# Editing a nanobody against an archaeal Holliday junction resolvase

An isoleucine sits one residue from the end of the target chain, on a strand lined with greasy side chains. The target is an archaeal Holliday junction resolvase, an enzyme that cuts four-way DNA junctions, and the binder is a nanobody.

Target sequence: MVTNYERGRAFEYRVKQYLEKQGYFVVRSAGSHFPDLIAIKHGKVLAVEVKRYKPSQSVIQEVEEKAQELLRYGITPCLAYLDGDGKIRLVIL

Starting nanobody: QVQLQESGGGLVQAGGSLRLSCTYSGQTIKPYAMGWFRQAPGKERETVATIRWLSGTTQYADAVKGRFTISRDNAKDTVYLEMNSLKPEDTAVYYCASLGFNPRTGKFDNWGQGTQVTVSS

This is the structural model for those sequences.
């Protein structure tokens, strides 16, 4: 049986691959809170937090608060999650 | 390249209703927010309503509160403006816009072509 840890790692890797297919160079943060991924494309830097499911309003607010610091660096904070139809959704925070 | 396509404008009698639609395409990353704006002849463009894409939180200009409703359909990447109890002063070109790149500035960075709404007395 696949563990929750293994499912979380697999989904984060799927998001990394998804972004790479769109032309981003993607680096995974080691053991940090925010962000899970940094994705870089010419003239664009994304800081991506990965959740397996669409988070609650309170969790969204927490992630948005963490993301505020990044805006002054010209970094675009994003949330990636798996919606109910199995598609990766990527939304700017 | 982000593309915004408005539809649903037209001529309507005062007291009537219209629904505007705006489809967001050209990027897989969804914006921080979408909004409806309007500009009447000889006036500056003004905010009508905005919606946060992720949370669904809305804001409205005082002049349209209780009459207009902004909503979104995530599956169709579409934002709507339901306009009820229309008045001649609602006559304007209505623009859809998205806010994505630097949301703290509040500057909407992508704009549609606009759709005319004319409310006759």
């Amino acid at each position: 049986m696949v563990t929750n840890y293994e499912r979380g790692r697999a989904f984060e890797y799927r998001v990394k691959q998804y972004l790479e297919k769109q032309g981003y160079f993607v680096v995974r943060s080691a053991g940090s809170h925010f962000p899970d991924l940094i994705a870089i494309k010419h003239g664009k830097v994304l800081a991506v937090e990965v959740k397996r499911y669409k988070p609650s309003q309170s969790v969204i607010q927490e992630v948005e608060e963490k993301a505020q610091e990044l805006l002054r660096y010209g970094i675009t904070p994003c949330l990636a999650y798996l919606d109910g139809d199995g598609k990766i959704r990527l939304v700017i925070l | 390249q982000v593309q915004l396509q408005e539809s649903g404008g037209g001529l309507v009698q005062a007291g009537g209703s219209l629904r505007l639609s705006c489809t967001y395409s050209g990027q897989t990353i969804k914006p921080y927010a979408m909004g409806w704006f309007r500009q009447a002849p000889g006036k500056e463009r003004e905010t009508v309503a905005t919606i946060r894409w992720l949370s669904g939180t809305t804001q409205y200009a005082d002049a349209v509160k209780g009459r207009f409703t902004i909503s979104r359909d995530n599956a169709k990447d579409t934002v709507y403006l339901e306009m009820n109890s229309l008045k001649p002063e609602d006559t304007a070109v209505y623009y859809c816009a998205s806010l994505g790149f630097n949301p703290r500035t509040g500057k909407f960075d992508n704009w549609g072509q606009g759709t005319q709404v004319t409310v006759s007395s």

All structures and binding effects here are computed estimates, untested by experiment. Numbering runs sequentially along each chain, without an antibody scheme.

The isoleucine is target I92. The nanobody's CDR1 loop pairs with its strand, backbone to backbone, while CDR2 and CDR3 settle on either side. Each candidate is built on and compared with the template, meaning the best design so far.

## F101Y and N102Q

Together, these CDR3 edits are expected to leave binding as is. The aromatic ring at 101, now carrying a hydroxyl, shifts from target K44 to T76 and I92. N102 only grazes target L71, and the longer glutamine finds no lasting partner.

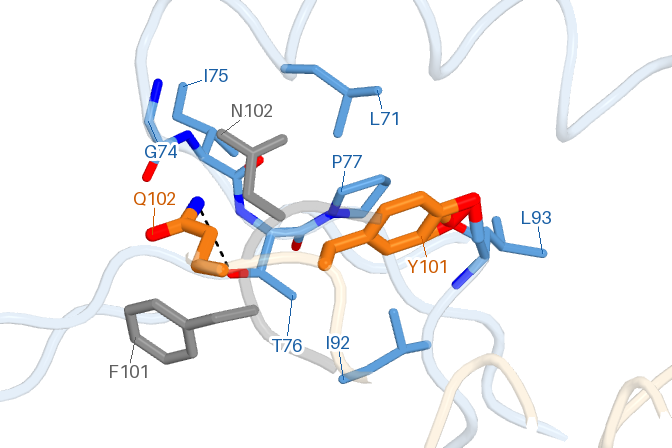
F101Y and N102Q near target L71, T76 and I92, with old side chains gray, new ones orange and target residues blue. Each close-up shows one of several predicted models, with close polar atoms joined by dashes; the text goes by what most predictions agree on, which may be fewer bonds.

## K30G

According to the model, K30G in CDR1 leaves binding essentially unaffected. The lysine's packing on target V91 goes, but glycine keeps the backbone hydrogen bonds to target L90 and I92. Binder I29 now touches V91, which may compensate.

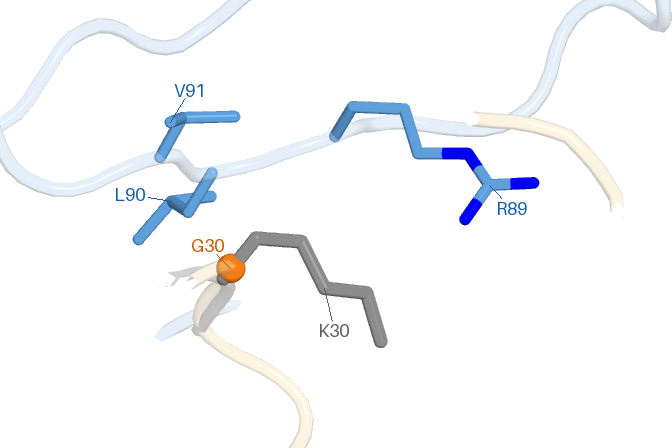
K30G beside target R89, L90 and V91.

## L54V and N102D

The predicted verdict on this pair is reduced binding. In CDR2, L54 packs on target I60, L79, Y81 and V91 and makes a backbone hydrogen bond to target K54. The shorter valine gains target L93 but loses L79, Y81 and that bond, while D102 adds a charge with no steady partner. Either edit could be responsible.

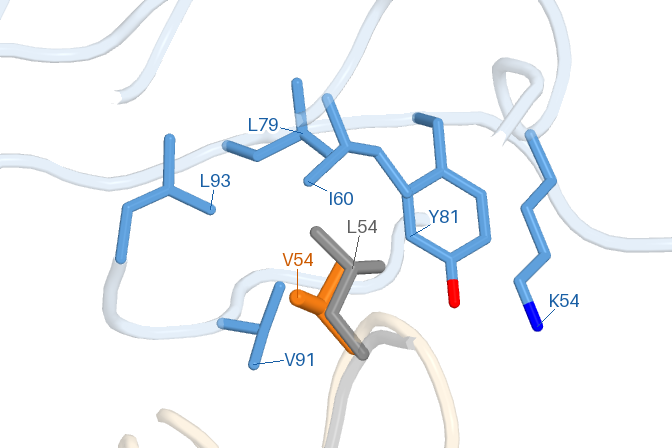
L54V among target K54, I60, L79, Y81, V91 and L93.

## I29F

Carrying I29F in CDR1, the binder is predicted to bind like the template. Isoleucine rests on target L46, L90 and I92, and the larger ring extends to L19, Y24, V48 and C78. Binder T28 loses its hydrogen bond to target Q22, possibly offsetting the extra packing. The edit is not kept.

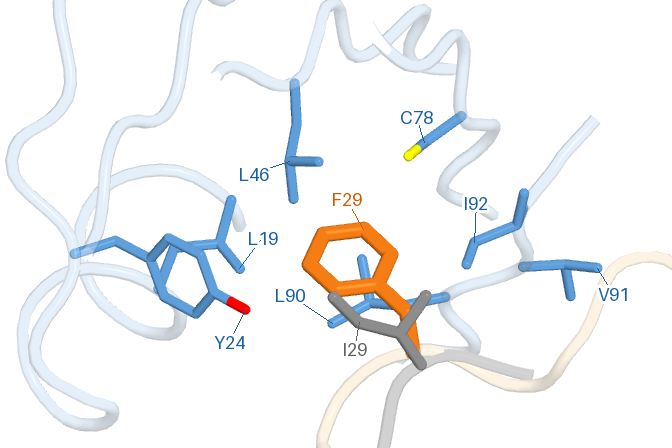
I29F among target L19, Y24, L46, C78, L90 and I92.

## L54M and R104L

For this variant, the computed result is a large loss of binding relative to the template. Methionine replaces the branched leucine in CDR2's hydrophobic contact. In CDR3, leucine replaces an arginine that hydrogen-bonds to target Q68 and leans on L71. The model cannot place the binder reliably, so neither edit can be singled out.

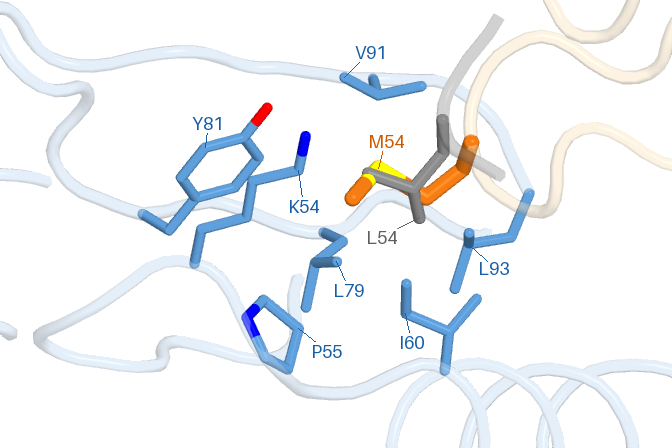
L54M with target I60, L79, Y81 and V91.

## T28E and N102S

These edits are expected to make little difference to binding. In CDR1, glutamate trades threonine's hydrogen bond to target Q22 for one to Y18, and still rests against Q22. One polar contact thus replaces another, while S102 has no consistent partner.

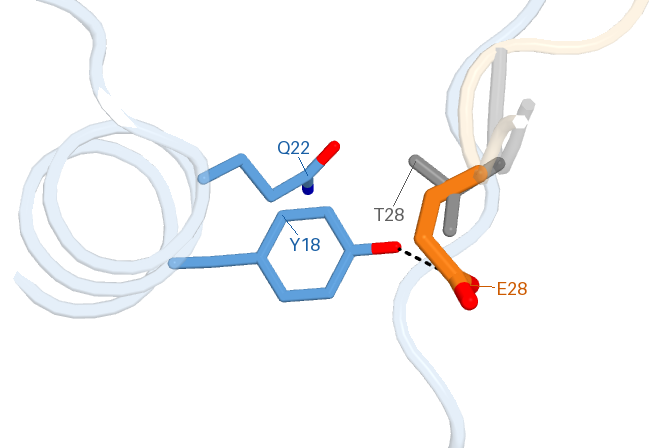
T28E next to target Y18 and Q22.

## P31K and Y32R

According to the model, this CDR1 pair sharply decreases binding. In the template, P31 brushes target V91 and I92, and Y32 lies on I92 and L93. The candidate has no dependable bound structure. Long, charged side chains plausibly suit this greasy strand end poorly, and losing proline may loosen the loop.

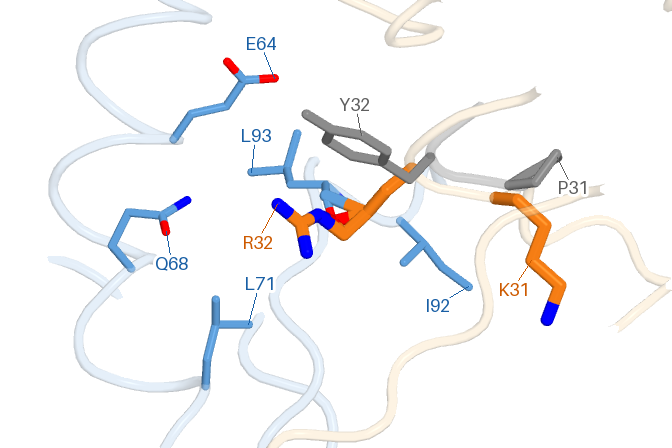
P31K and Y32R with target E64, Q68, L71, I92 and L93.

## K30R and S55T

The predicted verdict on this pair is improved binding. R30 keeps the backbone pairing and the packing on target V91, although its charge comes close to the similarly positive target R89. In CDR2, S55's backbone hydrogen bond to target Q57 gives way to threonine packing on I60. The added methyl group may help, but the edits are not separated here. Both enter the template.

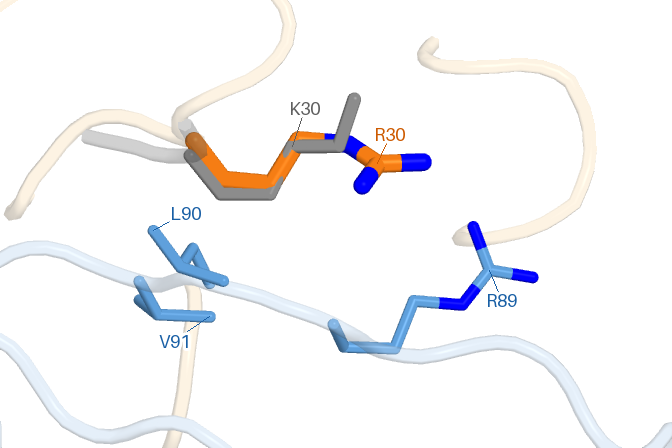
K30R beside target R89, L90 and V91.

## R104M

Carrying R104M, the binder is predicted to bind worse than the new template. Here arginine simply packs on target L71, and so does methionine. The contacts do not explain the loss.

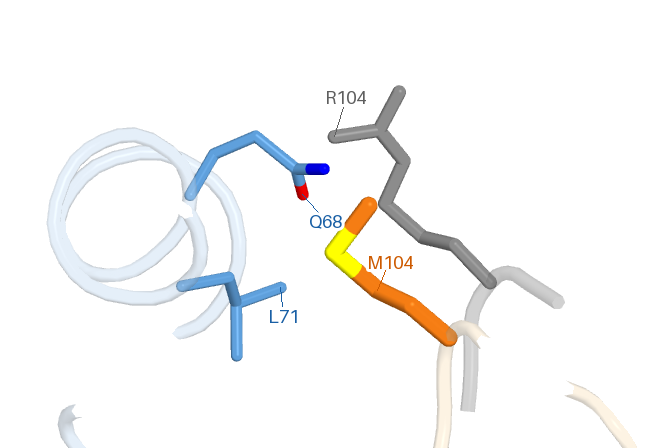
R104M near target Q68 and L71.

## T28L and P31Q

For these CDR1 edits, the modelled result is a loss of binding relative to the template. Leucine rests on target Q22, as threonine now does, and glutamine grazes the strand as lightly as proline. Elsewhere, binder R30 gains packing on target R89, but binder W53 comes off target V91, suggesting that the loops sit differently.

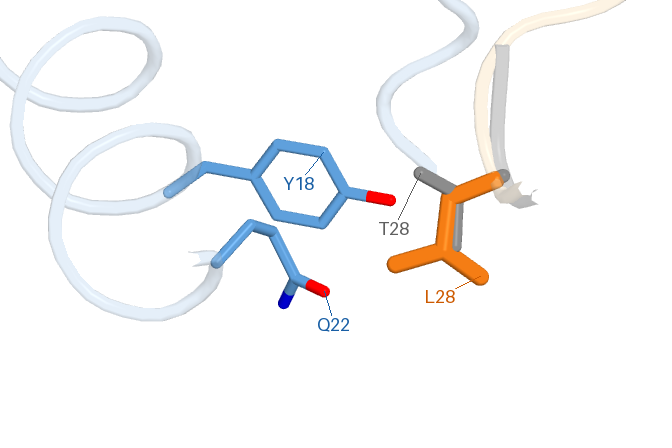
T28L next to target Y18 and Q22.

## L54V

On its own, L54V is expected to leave binding about where it is. Valine holds target I60 and V91 while giving up L79, Y81 and the backbone bond to K54, so a smaller branched side chain seems tolerable. That casts suspicion on N102D in the earlier pair, though the template has since changed. Leucine stays.

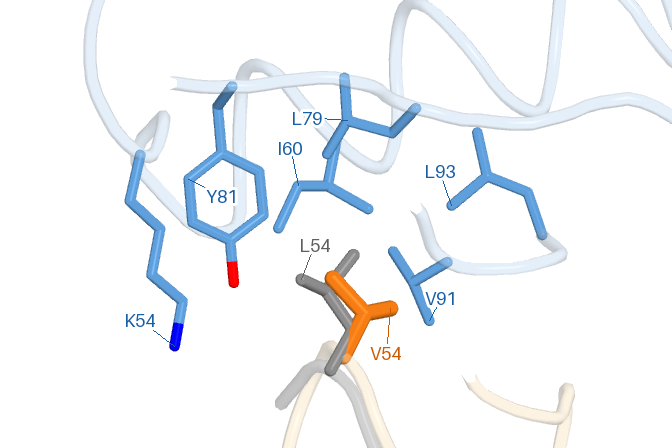
L54V facing target K54, I60, L79, Y81 and V91.

## L54R

According to the model, L54R greatly decreases binding. Leucine's seat among target I60, L79, Y81 and V91 is replaced by no trustworthy arrangement. A long, charged side chain is probably costly to bury in this hydrophobic patch.

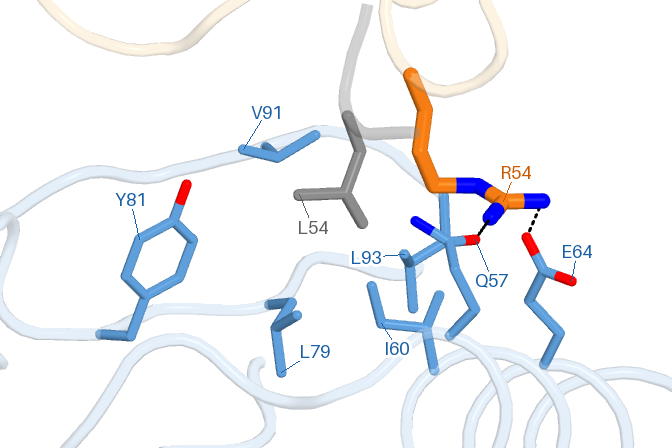
L54R with target I60, E64, L79, Y81 and V91.

## P31L

The predicted verdict on P31L is reduced binding. Leucine, like proline, scarcely meets target V91 and I92, and binder W53 again loses V91. Every candidate replacing P31 so far has fared worse, which suggests that its rigid ring serves by shaping CDR1.

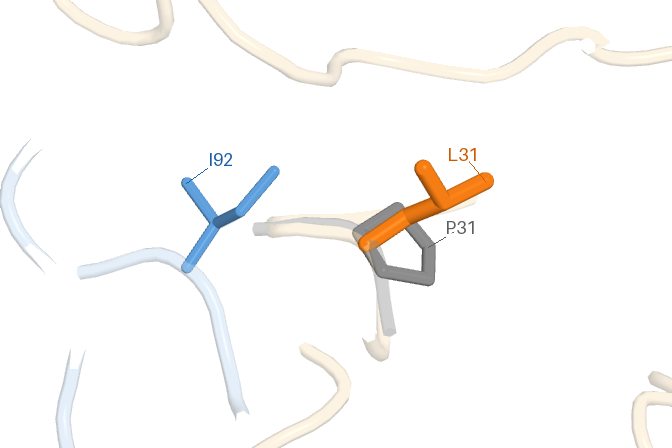
P31L beside target I92.

## T55W

Carrying T55W, the binder is predicted to bind worse than the template. Threonine touches target I60, while tryptophan spreads over target S56, Q57 and I60. Binder L54 loses its own contact with I60, so the bulky ring may be crowding out a well-placed neighbour.

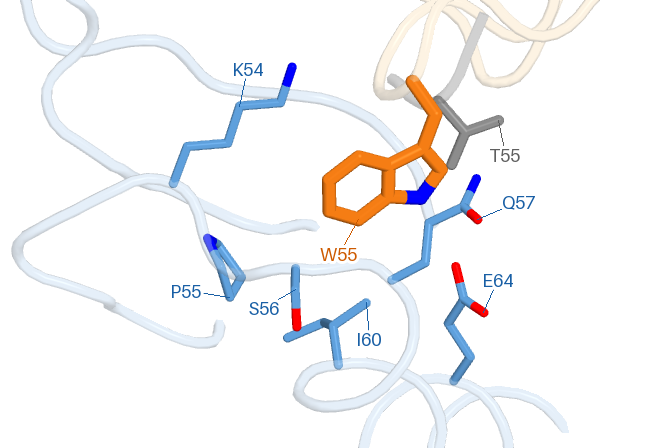
T55W against target S56, Q57 and I60.

## R104G

For R104G, the computed result is binding on a par with the template. Arginine's packing on target L71 dwindles to a faint touch, so that contact appears dispensable. Why glycine is tolerated and methionine is not remains unclear.

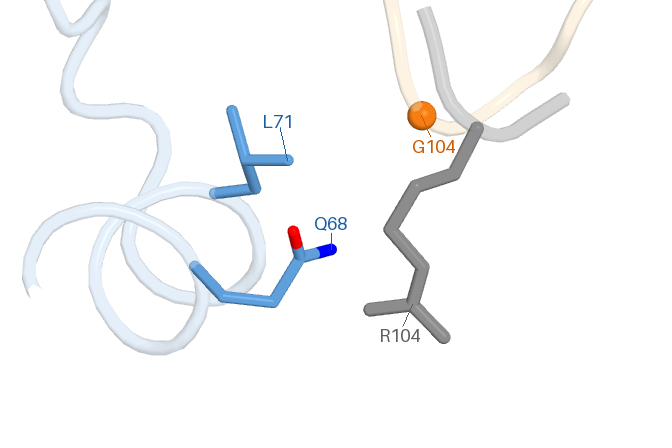
R104G near target Q68 and L71.

## G100L

G100L in CDR3 is expected to weaken binding. Glycine hardly reaches target I92, and leucine packs against it. However, binder Y32 loses I92 and binder F101 loses target K44, so the new bulk probably displaces both rings.

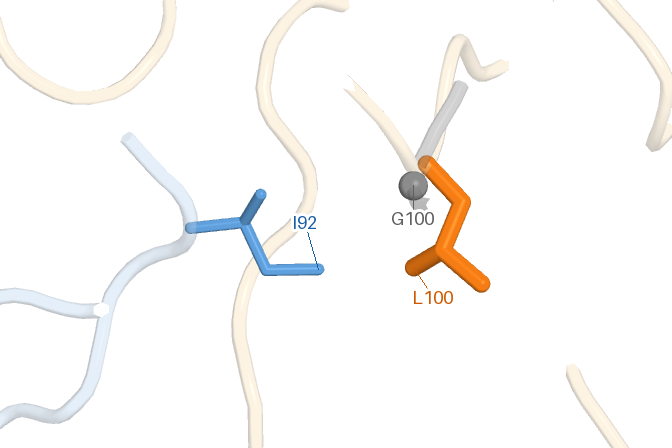
G100L beside target I92.

## I29F with R30 and T55 in place

According to the model, I29F increases binding on this template. The ring keeps target L46 and L90, exchanges I92 for V91, and adds L19, Y24, V48 and C78, filling the hollow between helix and strands. Binder F101 gains packing on target L46 and a backbone hydrogen bond to T76, and binder R30 is no longer close to target R89.

The same edit was neutral earlier. This time T28 has no hydrogen bond to lose and a charge repulsion is relieved, either of which might explain the difference. F29 enters the template.

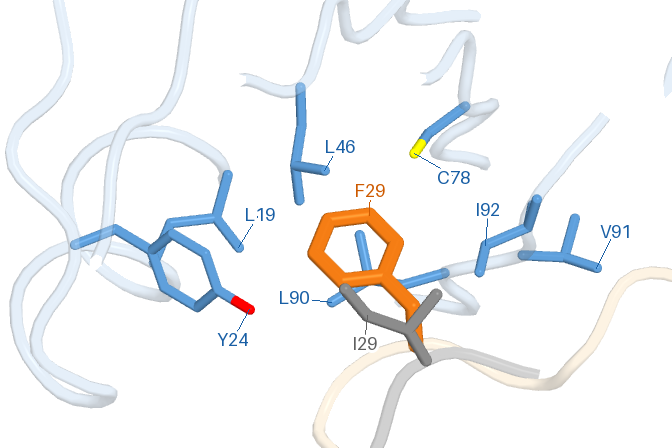
I29F among target L19, Y24, L46, C78, L90 and V91.

## R30G

The predicted verdict on R30G is reduced binding. The backbone bonds to target L90 and I92 survive, but binder positions 29 and 30 both lose target V91. When glycine was tolerated earlier, I29 moved in to cover V91, so leaving it less covered may be the cost here. Arginine stays.

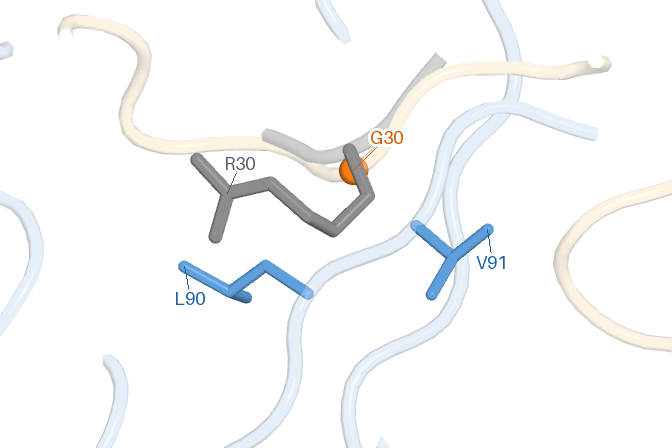
R30G beside target L90 and V91.

## What this target wants from a binder

The best design carries I29F, K30R and S55T. It is predicted to bind far better than the starting nanobody, with a confidently modelled interface.

Final nanobody: QVQLQESGGGLVQAGGSLRLSCTYSGQTFRPYAMGWFRQAPGKERETVATIRWLTGTTQYADAVKGRFTISRDNAKDTVYLEMNSLKPEDTAVYYCASLGFNPRTGKFDNWGQGTQVTVSS

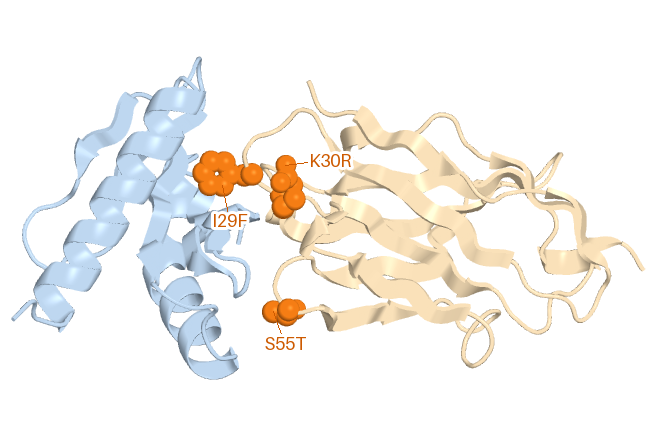
The final complex, with the target pale blue, the binder pale orange and the side chains that differ from the start as orange spheres.

The predictions favor a CDR1 that pairs its backbone at position 30 with target L90 and I92 and sets a large aromatic at 29 into the hollow around target L19, Y24, L46 and C78. Alongside that ring, position 30 does better with a long side chain lying across target V91. Proline at 31 and tyrosine at 32 are best retained.

In CDR2, they favor a branched hydrophobic residue at 54, against target I60 and V91, and a small one at 55. The final model also keeps binder W53 on target V91 and a salt bridge from binder R52 to target E64, though neither binder residue was varied. In CDR3, they favor glycine at 100 and an aromatic at 101, while the contact from 104 seems optional.

The changes to avoid are charge at 54, the charged pair at 31 and 32, bulk at 55 or 100, and methionine at 104. Added packing is not enough if it dislodges a neighbour, and an edit that is neutral on one template can matter on another.